Mutations in a nanobody directed at a Kutzneria LuxR-family regulator

A helical glutamate, met by two tyrosines and an arginine of the starting nanobody, marked the site on the target, a LuxR-family transcriptional regulator (maltose regulon positive regulatory protein) from Kutzneria sp. All structures and binding effects described here were predicted by computation, and none was measured.

Target sequence: MLDVGAARTAPCHDPAKPSVPRTPLEELSEREDEIARLVARGLTNRQVATHLGISPHTVNFHLRRIFRKLSITTRVRLGHLIAQVDSEHGTPVSR

Starting nanobody: QVQLQESGGGLVQAGGSLRLSCAASGNTSSINYMGWYRQAPGKEREFVAGIRGGRTLYADSVKGRFTISRDNAKNTVYLQMNSLKPEDTAVYYCAARLRGEGDYYWGQGTQVTVSS

Residues were numbered sequentially along each chain, without an antibody numbering scheme. The glutamate was target E26, contacted by binder Y33, R97 and Y104. Each mutant was made from, and compared with, the best design so far, called the incumbent.

G54V/R55L altered CDR2. Binder G54 had only grazed target H89, while R55 had touched target L25 and V85 and paired with D33, close to the like-charged R37. Introducing these mutations greatly raised the predicted affinity, and both were kept. The pose shifted: V54 lay against target A36, R37 and A40 and made a backbone hydrogen bond with A83, while L55 settled among L25, A36, L78 and L81. Binder R52 took over the salt bridge to target D33. Covering this hydrophobic patch and removing a charge repulsion probably helped, although the two contributions could not be separated.

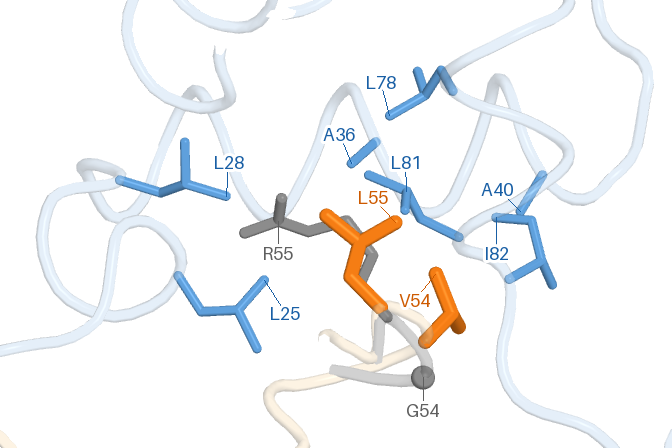
G54V/R55L near target L25, A36, L78 and L81, with the old binder overlaid on the new pose (old side chains gray, new orange, target residues blue). The close-ups each come from a single predicted structure, whose polar contacts are dashed; a bond that most other predictions lack is treated as absent in the text.

L55Y/R99N replaced that leucine and a CDR3 arginine paired with target E30. As a result, much predicted affinity was lost. No reliable complex was obtained. Tyrosine may have been too large or polar for the patch, and asparagine could not form the salt bridge.

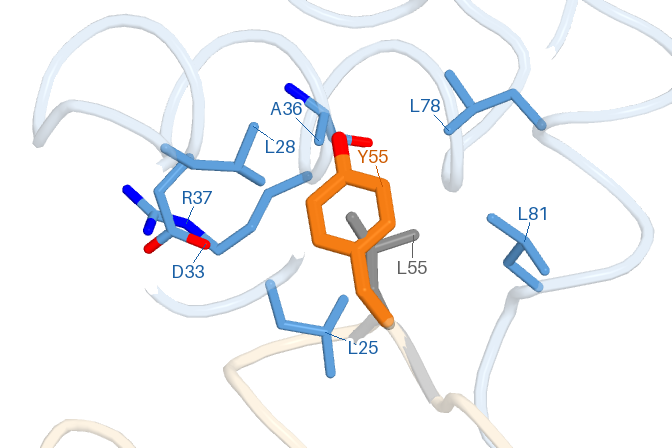
L55Y overlaid on the earlier pose, near target L25, A36, L78 and L81.

L55D/R99K changed the same hydrophobic contact and salt bridge. Introduced into the incumbent, it produced a large loss in modelled binding, with no dependable pose. Since lysine preserved the positive charge, the likelier cause was an aspartate placed among the target's leucines.

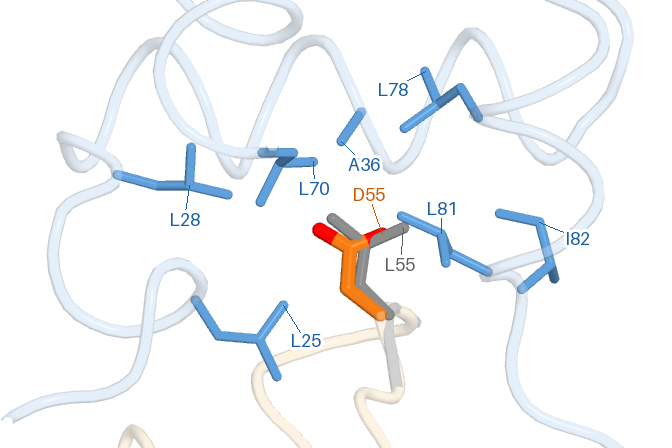
L55D overlaid on the earlier pose, near target L25, L70, L78 and L81.

Y33D/T56R exchanged a CDR1 tyrosine resting on target T23 and E26, and a CDR2 threonine that touched A83 and hydrogen-bonded to the L81 backbone. Predicted engagement of the target waned sharply. The binder could not be placed with confidence. Aspartate may have repelled target E26, or arginine may have crowded the backbone pairing.

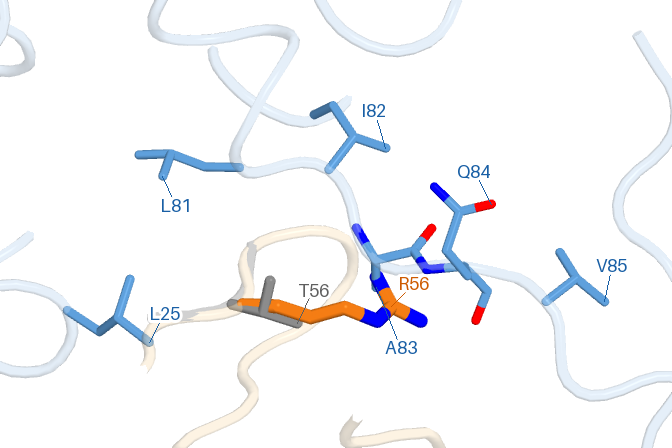
T56R overlaid on the earlier pose, near target L81, I82 and A83.

T56A alone trimmed that threonine, whose side chain and backbone both bonded to target L81. Its effect on computed binding was favorable, and it joined the incumbent. A56 retained only the backbone bond, and V54 left target A40, but framework S69 reached target Q84, while R70 paired with the Q84 backbone and touched V85. The smaller side chain plausibly let the framework approach this target strand.

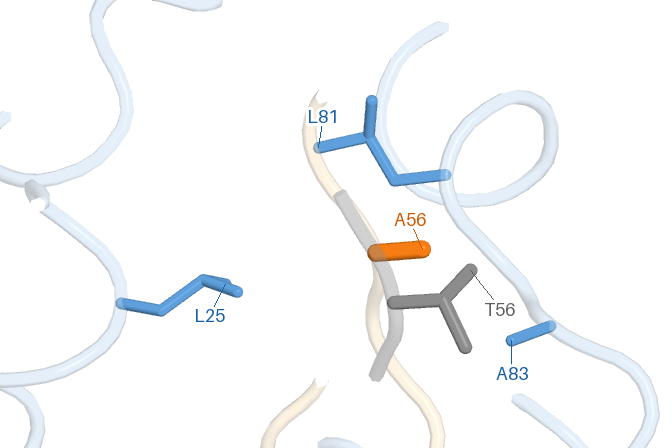
T56A beside target L25, L81 and A83.

L57R replaced a CDR2 leucine nestled against target P24, L25 and L81. The predicted change in binding was a large decrease, and the pose became uncertain. This single mutation suggested that the nonpolar surface there could not accommodate a long, charged side chain.

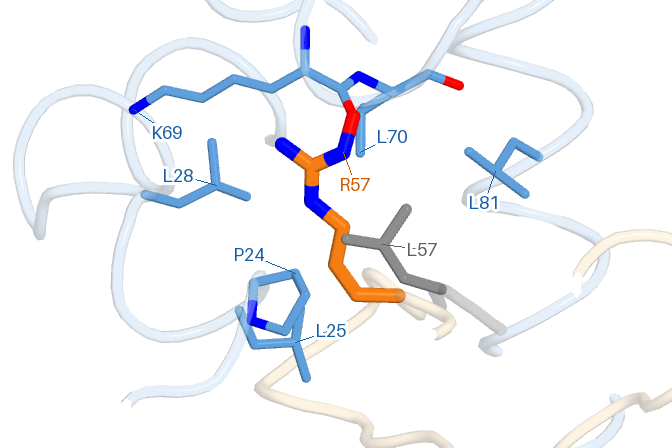
L57R near target P24, L25, K69 and L81.

M34V/G53D changed a CDR1 methionine with no lasting target contact and a CDR2 glycine that only brushed target V85. Introducing the pair raised the predicted affinity, and both were carried forward. D53 formed a salt bridge with target R37, despite lying against the like-charged D33, and L55 gained contact with target I82. The new charge pair was the apparent explanation, but V34, still without steady contact, could have acted indirectly.

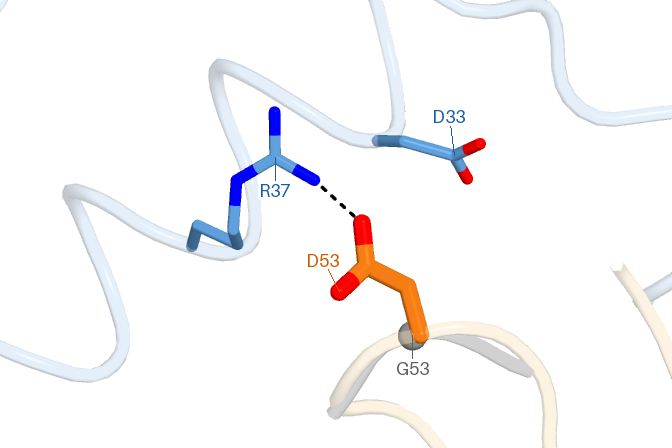
G53D beside target D33 and R37.

R97W replaced the CDR3 arginine that formed a salt bridge with target E26 and lay against the like-charged R22. As a result, predicted affinity fell steeply, and no credible pose remained. The bridge to E26 probably outweighed any repulsion from R22, although tryptophan's bulk may also have interfered.

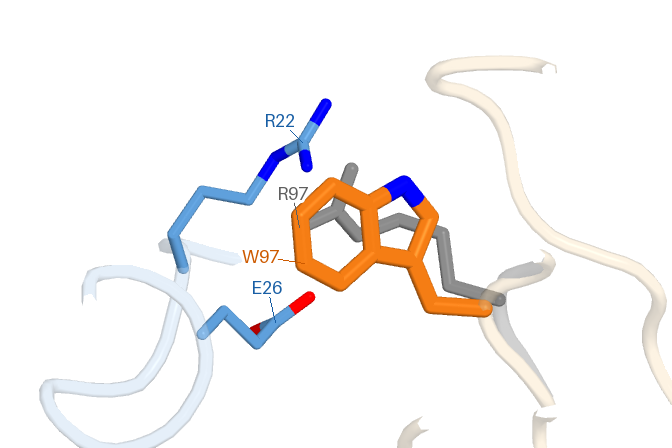
R97W overlaid on the earlier pose, near target R22 and E26.

Y33P/L57M altered the tyrosine on target T23 and E26 and the leucine on P24, L25 and L81. In the incumbent, it produced a large loss in modelled binding, without a trustworthy complex. Proline removed the aromatic ring and may have distorted CDR1, while methionine, though nonpolar, may have fitted less well.

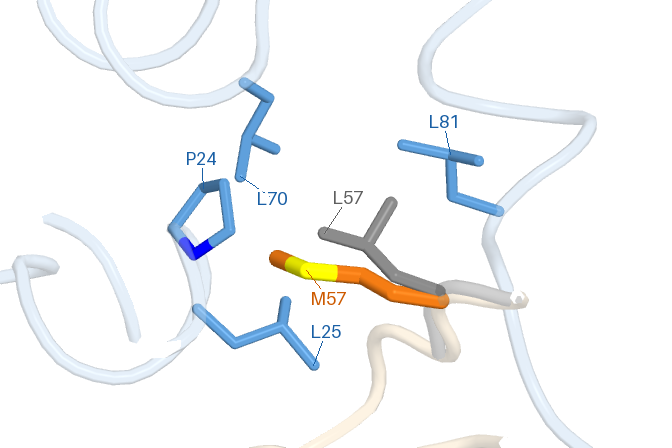
L57M overlaid on the earlier pose, near target P24, L25 and L81.

L57R/R97Y changed that same leucine together with the arginine paired to target E26. Computed engagement of the target waned greatly, leaving no well-defined pose. L57R had done as much alone, so this mutant said little about tyrosine at position 97.

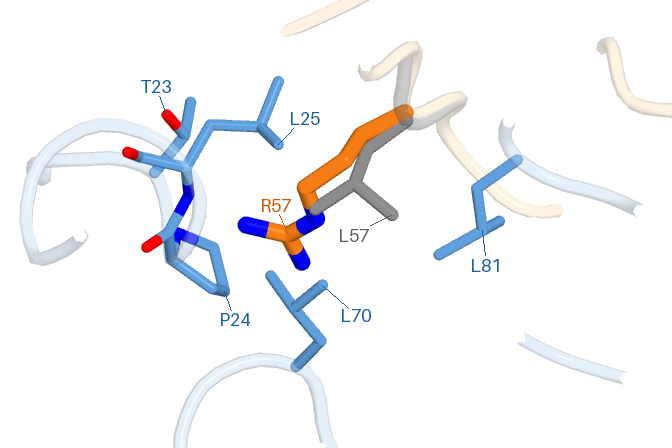
L57R overlaid on the earlier pose, near target T23, P24, L25 and L81.

R52K/L55F replaced two CDR2 residues. R52 had lain on target L25 and L28, bonded to the L28 backbone and paired with D33, while L55 had touched A36, L78, L81 and I82. The effect on predicted binding was detrimental. K52 kept both polar bonds but no longer packed against target L28 or D33. F55 additionally reached target R37 and A40, while binder V54 lost target A36 and binder A73 lost target E88. The ring may have displaced its neighbor, or lysine may have filled the arginine's space poorly.

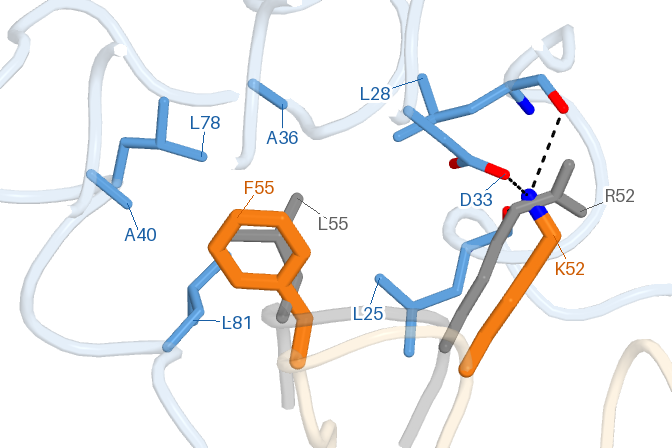
R52K/L55F among target L25, L28, D33, A36 and L81.

D103T changed a CDR3 aspartate that scarcely reached target K17. Predicted binding was essentially unchanged, and the incumbent stood. T103 made no persistent contact, consistent with a peripheral position.

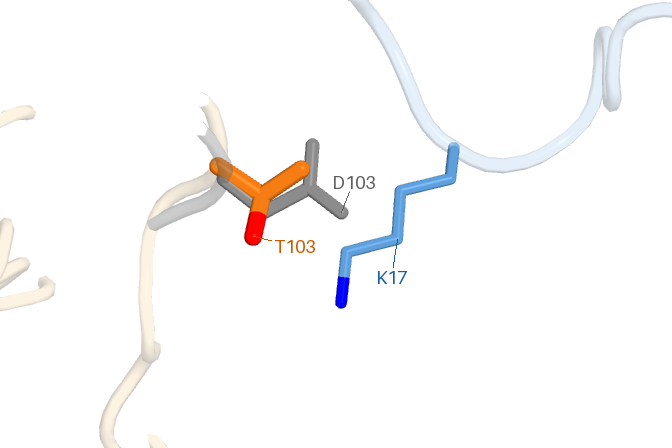
D103T near target K17.

V54D/G102Q replaced the valine on target A36 and R37 and a CDR3 glycine whose backbone bonded to target R22. Introducing these mutations greatly lowered the predicted affinity, and no reliable pose emerged. Even with R37 nearby, aspartate may have been a poor substitute for nonpolar packing, though glutamine could also have disturbed CDR3.

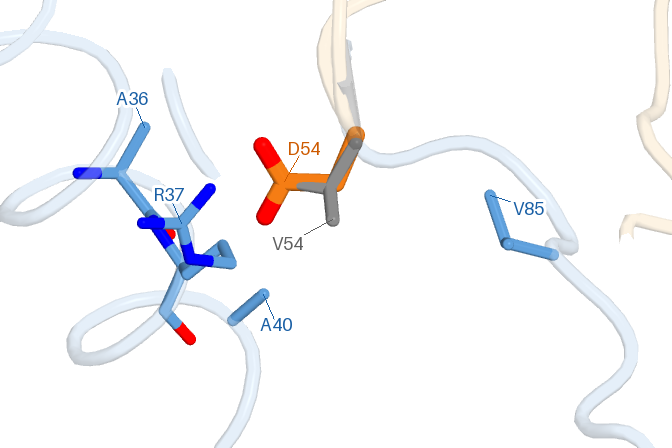
V54D overlaid on the earlier pose, near target A36, R37 and A40.

Y33L/G102S altered the tyrosine on target T23 and E26 and the glycine bonded to R22. As a result, predicted affinity was lost. L33 touched target L25 and E26 but not T23, and S102 lacked the bond to R22. Binder V54 and A56 picked up target A40 and A83, respectively, while L55 and A73 lost I82 and E88. Either mutation could have loosened the hold on the target's R22–T23 loop.

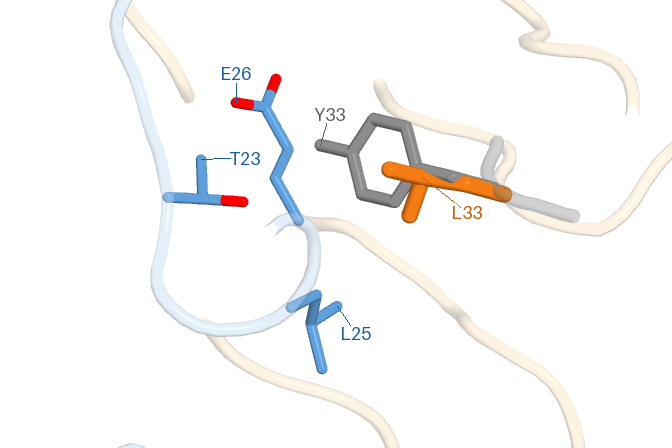
Y33L beside target T23, L25 and E26.

L55I/G102D changed the leucine in the hydrophobic patch and the same glycine at target R22. It produced no net change in modelled binding and was not adopted. I55 kept target A36 and L81 and traded L78 and I82 for L25 and L70. D102 retained the backbone bond to R22 and added a salt bridge. Both mutations may have been tolerated, or a gain from one may have offset a loss from the other.

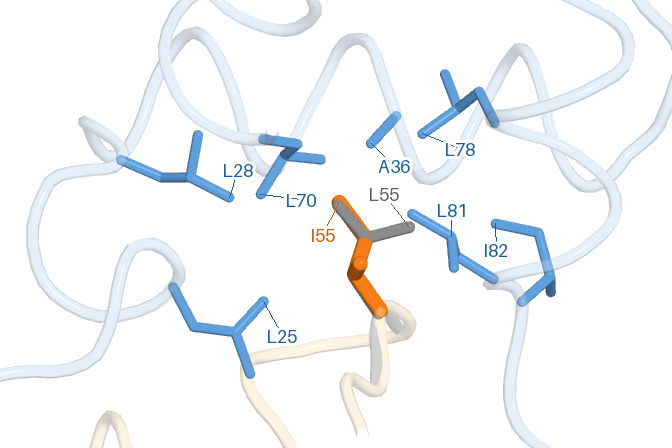
L55I among target L25, A36, L70, L78 and L81.

V54S/Y104E replaced the valine on target A36 and R37 and a CDR3 tyrosine that lay on V20 and hydrogen-bonded to E26. Predicted engagement waned severely, and the binder had no dependable placement. Serine offered less nonpolar surface, and glutamate would have faced the like-charged target E26, so either could have been responsible.

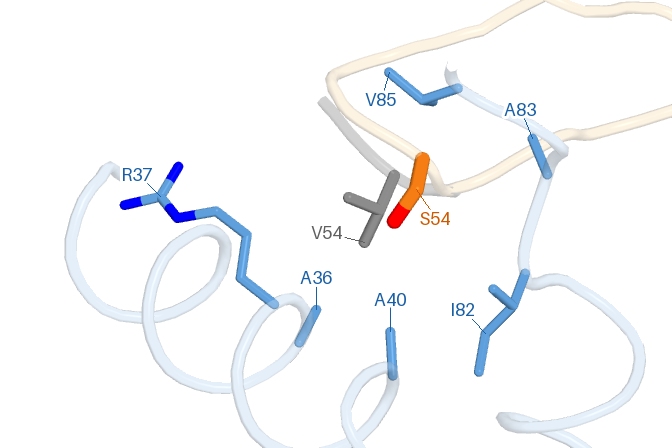
V54S overlaid on the earlier pose, near target A36, R37 and A83.

The best design overall carried M34V/G53D/G54V/R55L/T56A. It had a confidently modelled interface and was predicted to bind far better than the starting nanobody.

Final sequence: QVQLQESGGGLVQAGGSLRLSCAASGNTSSINYVGWYRQAPGKEREFVAGIRDVLALYADSVKGRFTISRDNAKNTVYLQMNSLKPEDTAVYYCAARLRGEGDYYWGQGTQVTVSS

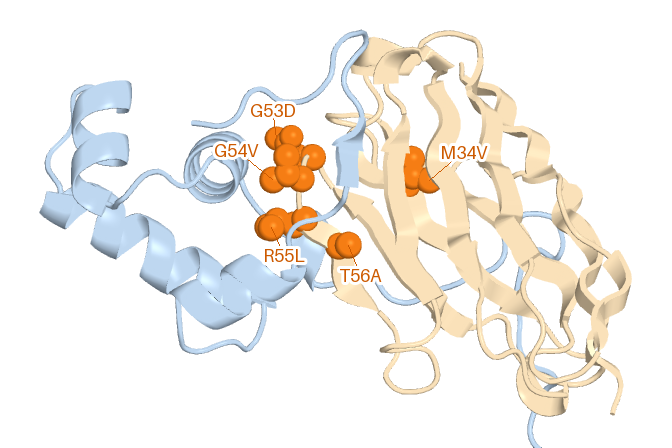
The final complex, with the target pale blue, the binder pale orange and side chains differing from the start as orange spheres.

The predictions favored a CDR2 that covered the target's hydrophobic patch with aliphatic side chains: valine at binder position 54 against A36, leucine or perhaps isoleucine at 55 toward L81, and leucine at 57 on P24 and L25. Alanine was preferred to threonine at 56, probably because it let the framework pair with the target's Q84–D86 strand. Around this core, the favored design matched binder R52, D53, R97 and R99 to target D33, R37, E26 and E30, respectively. It kept binder Y33 and Y104 on target E26, and glycine at 102, where aspartate also seemed acceptable, beside target R22. The clearest changes to avoid were arginine at 57 and tryptophan at 97. Polar residues at 54, charged or aromatic residues at 55, and loss of either tyrosine also looked unfavorable, although that evidence came only from paired mutations.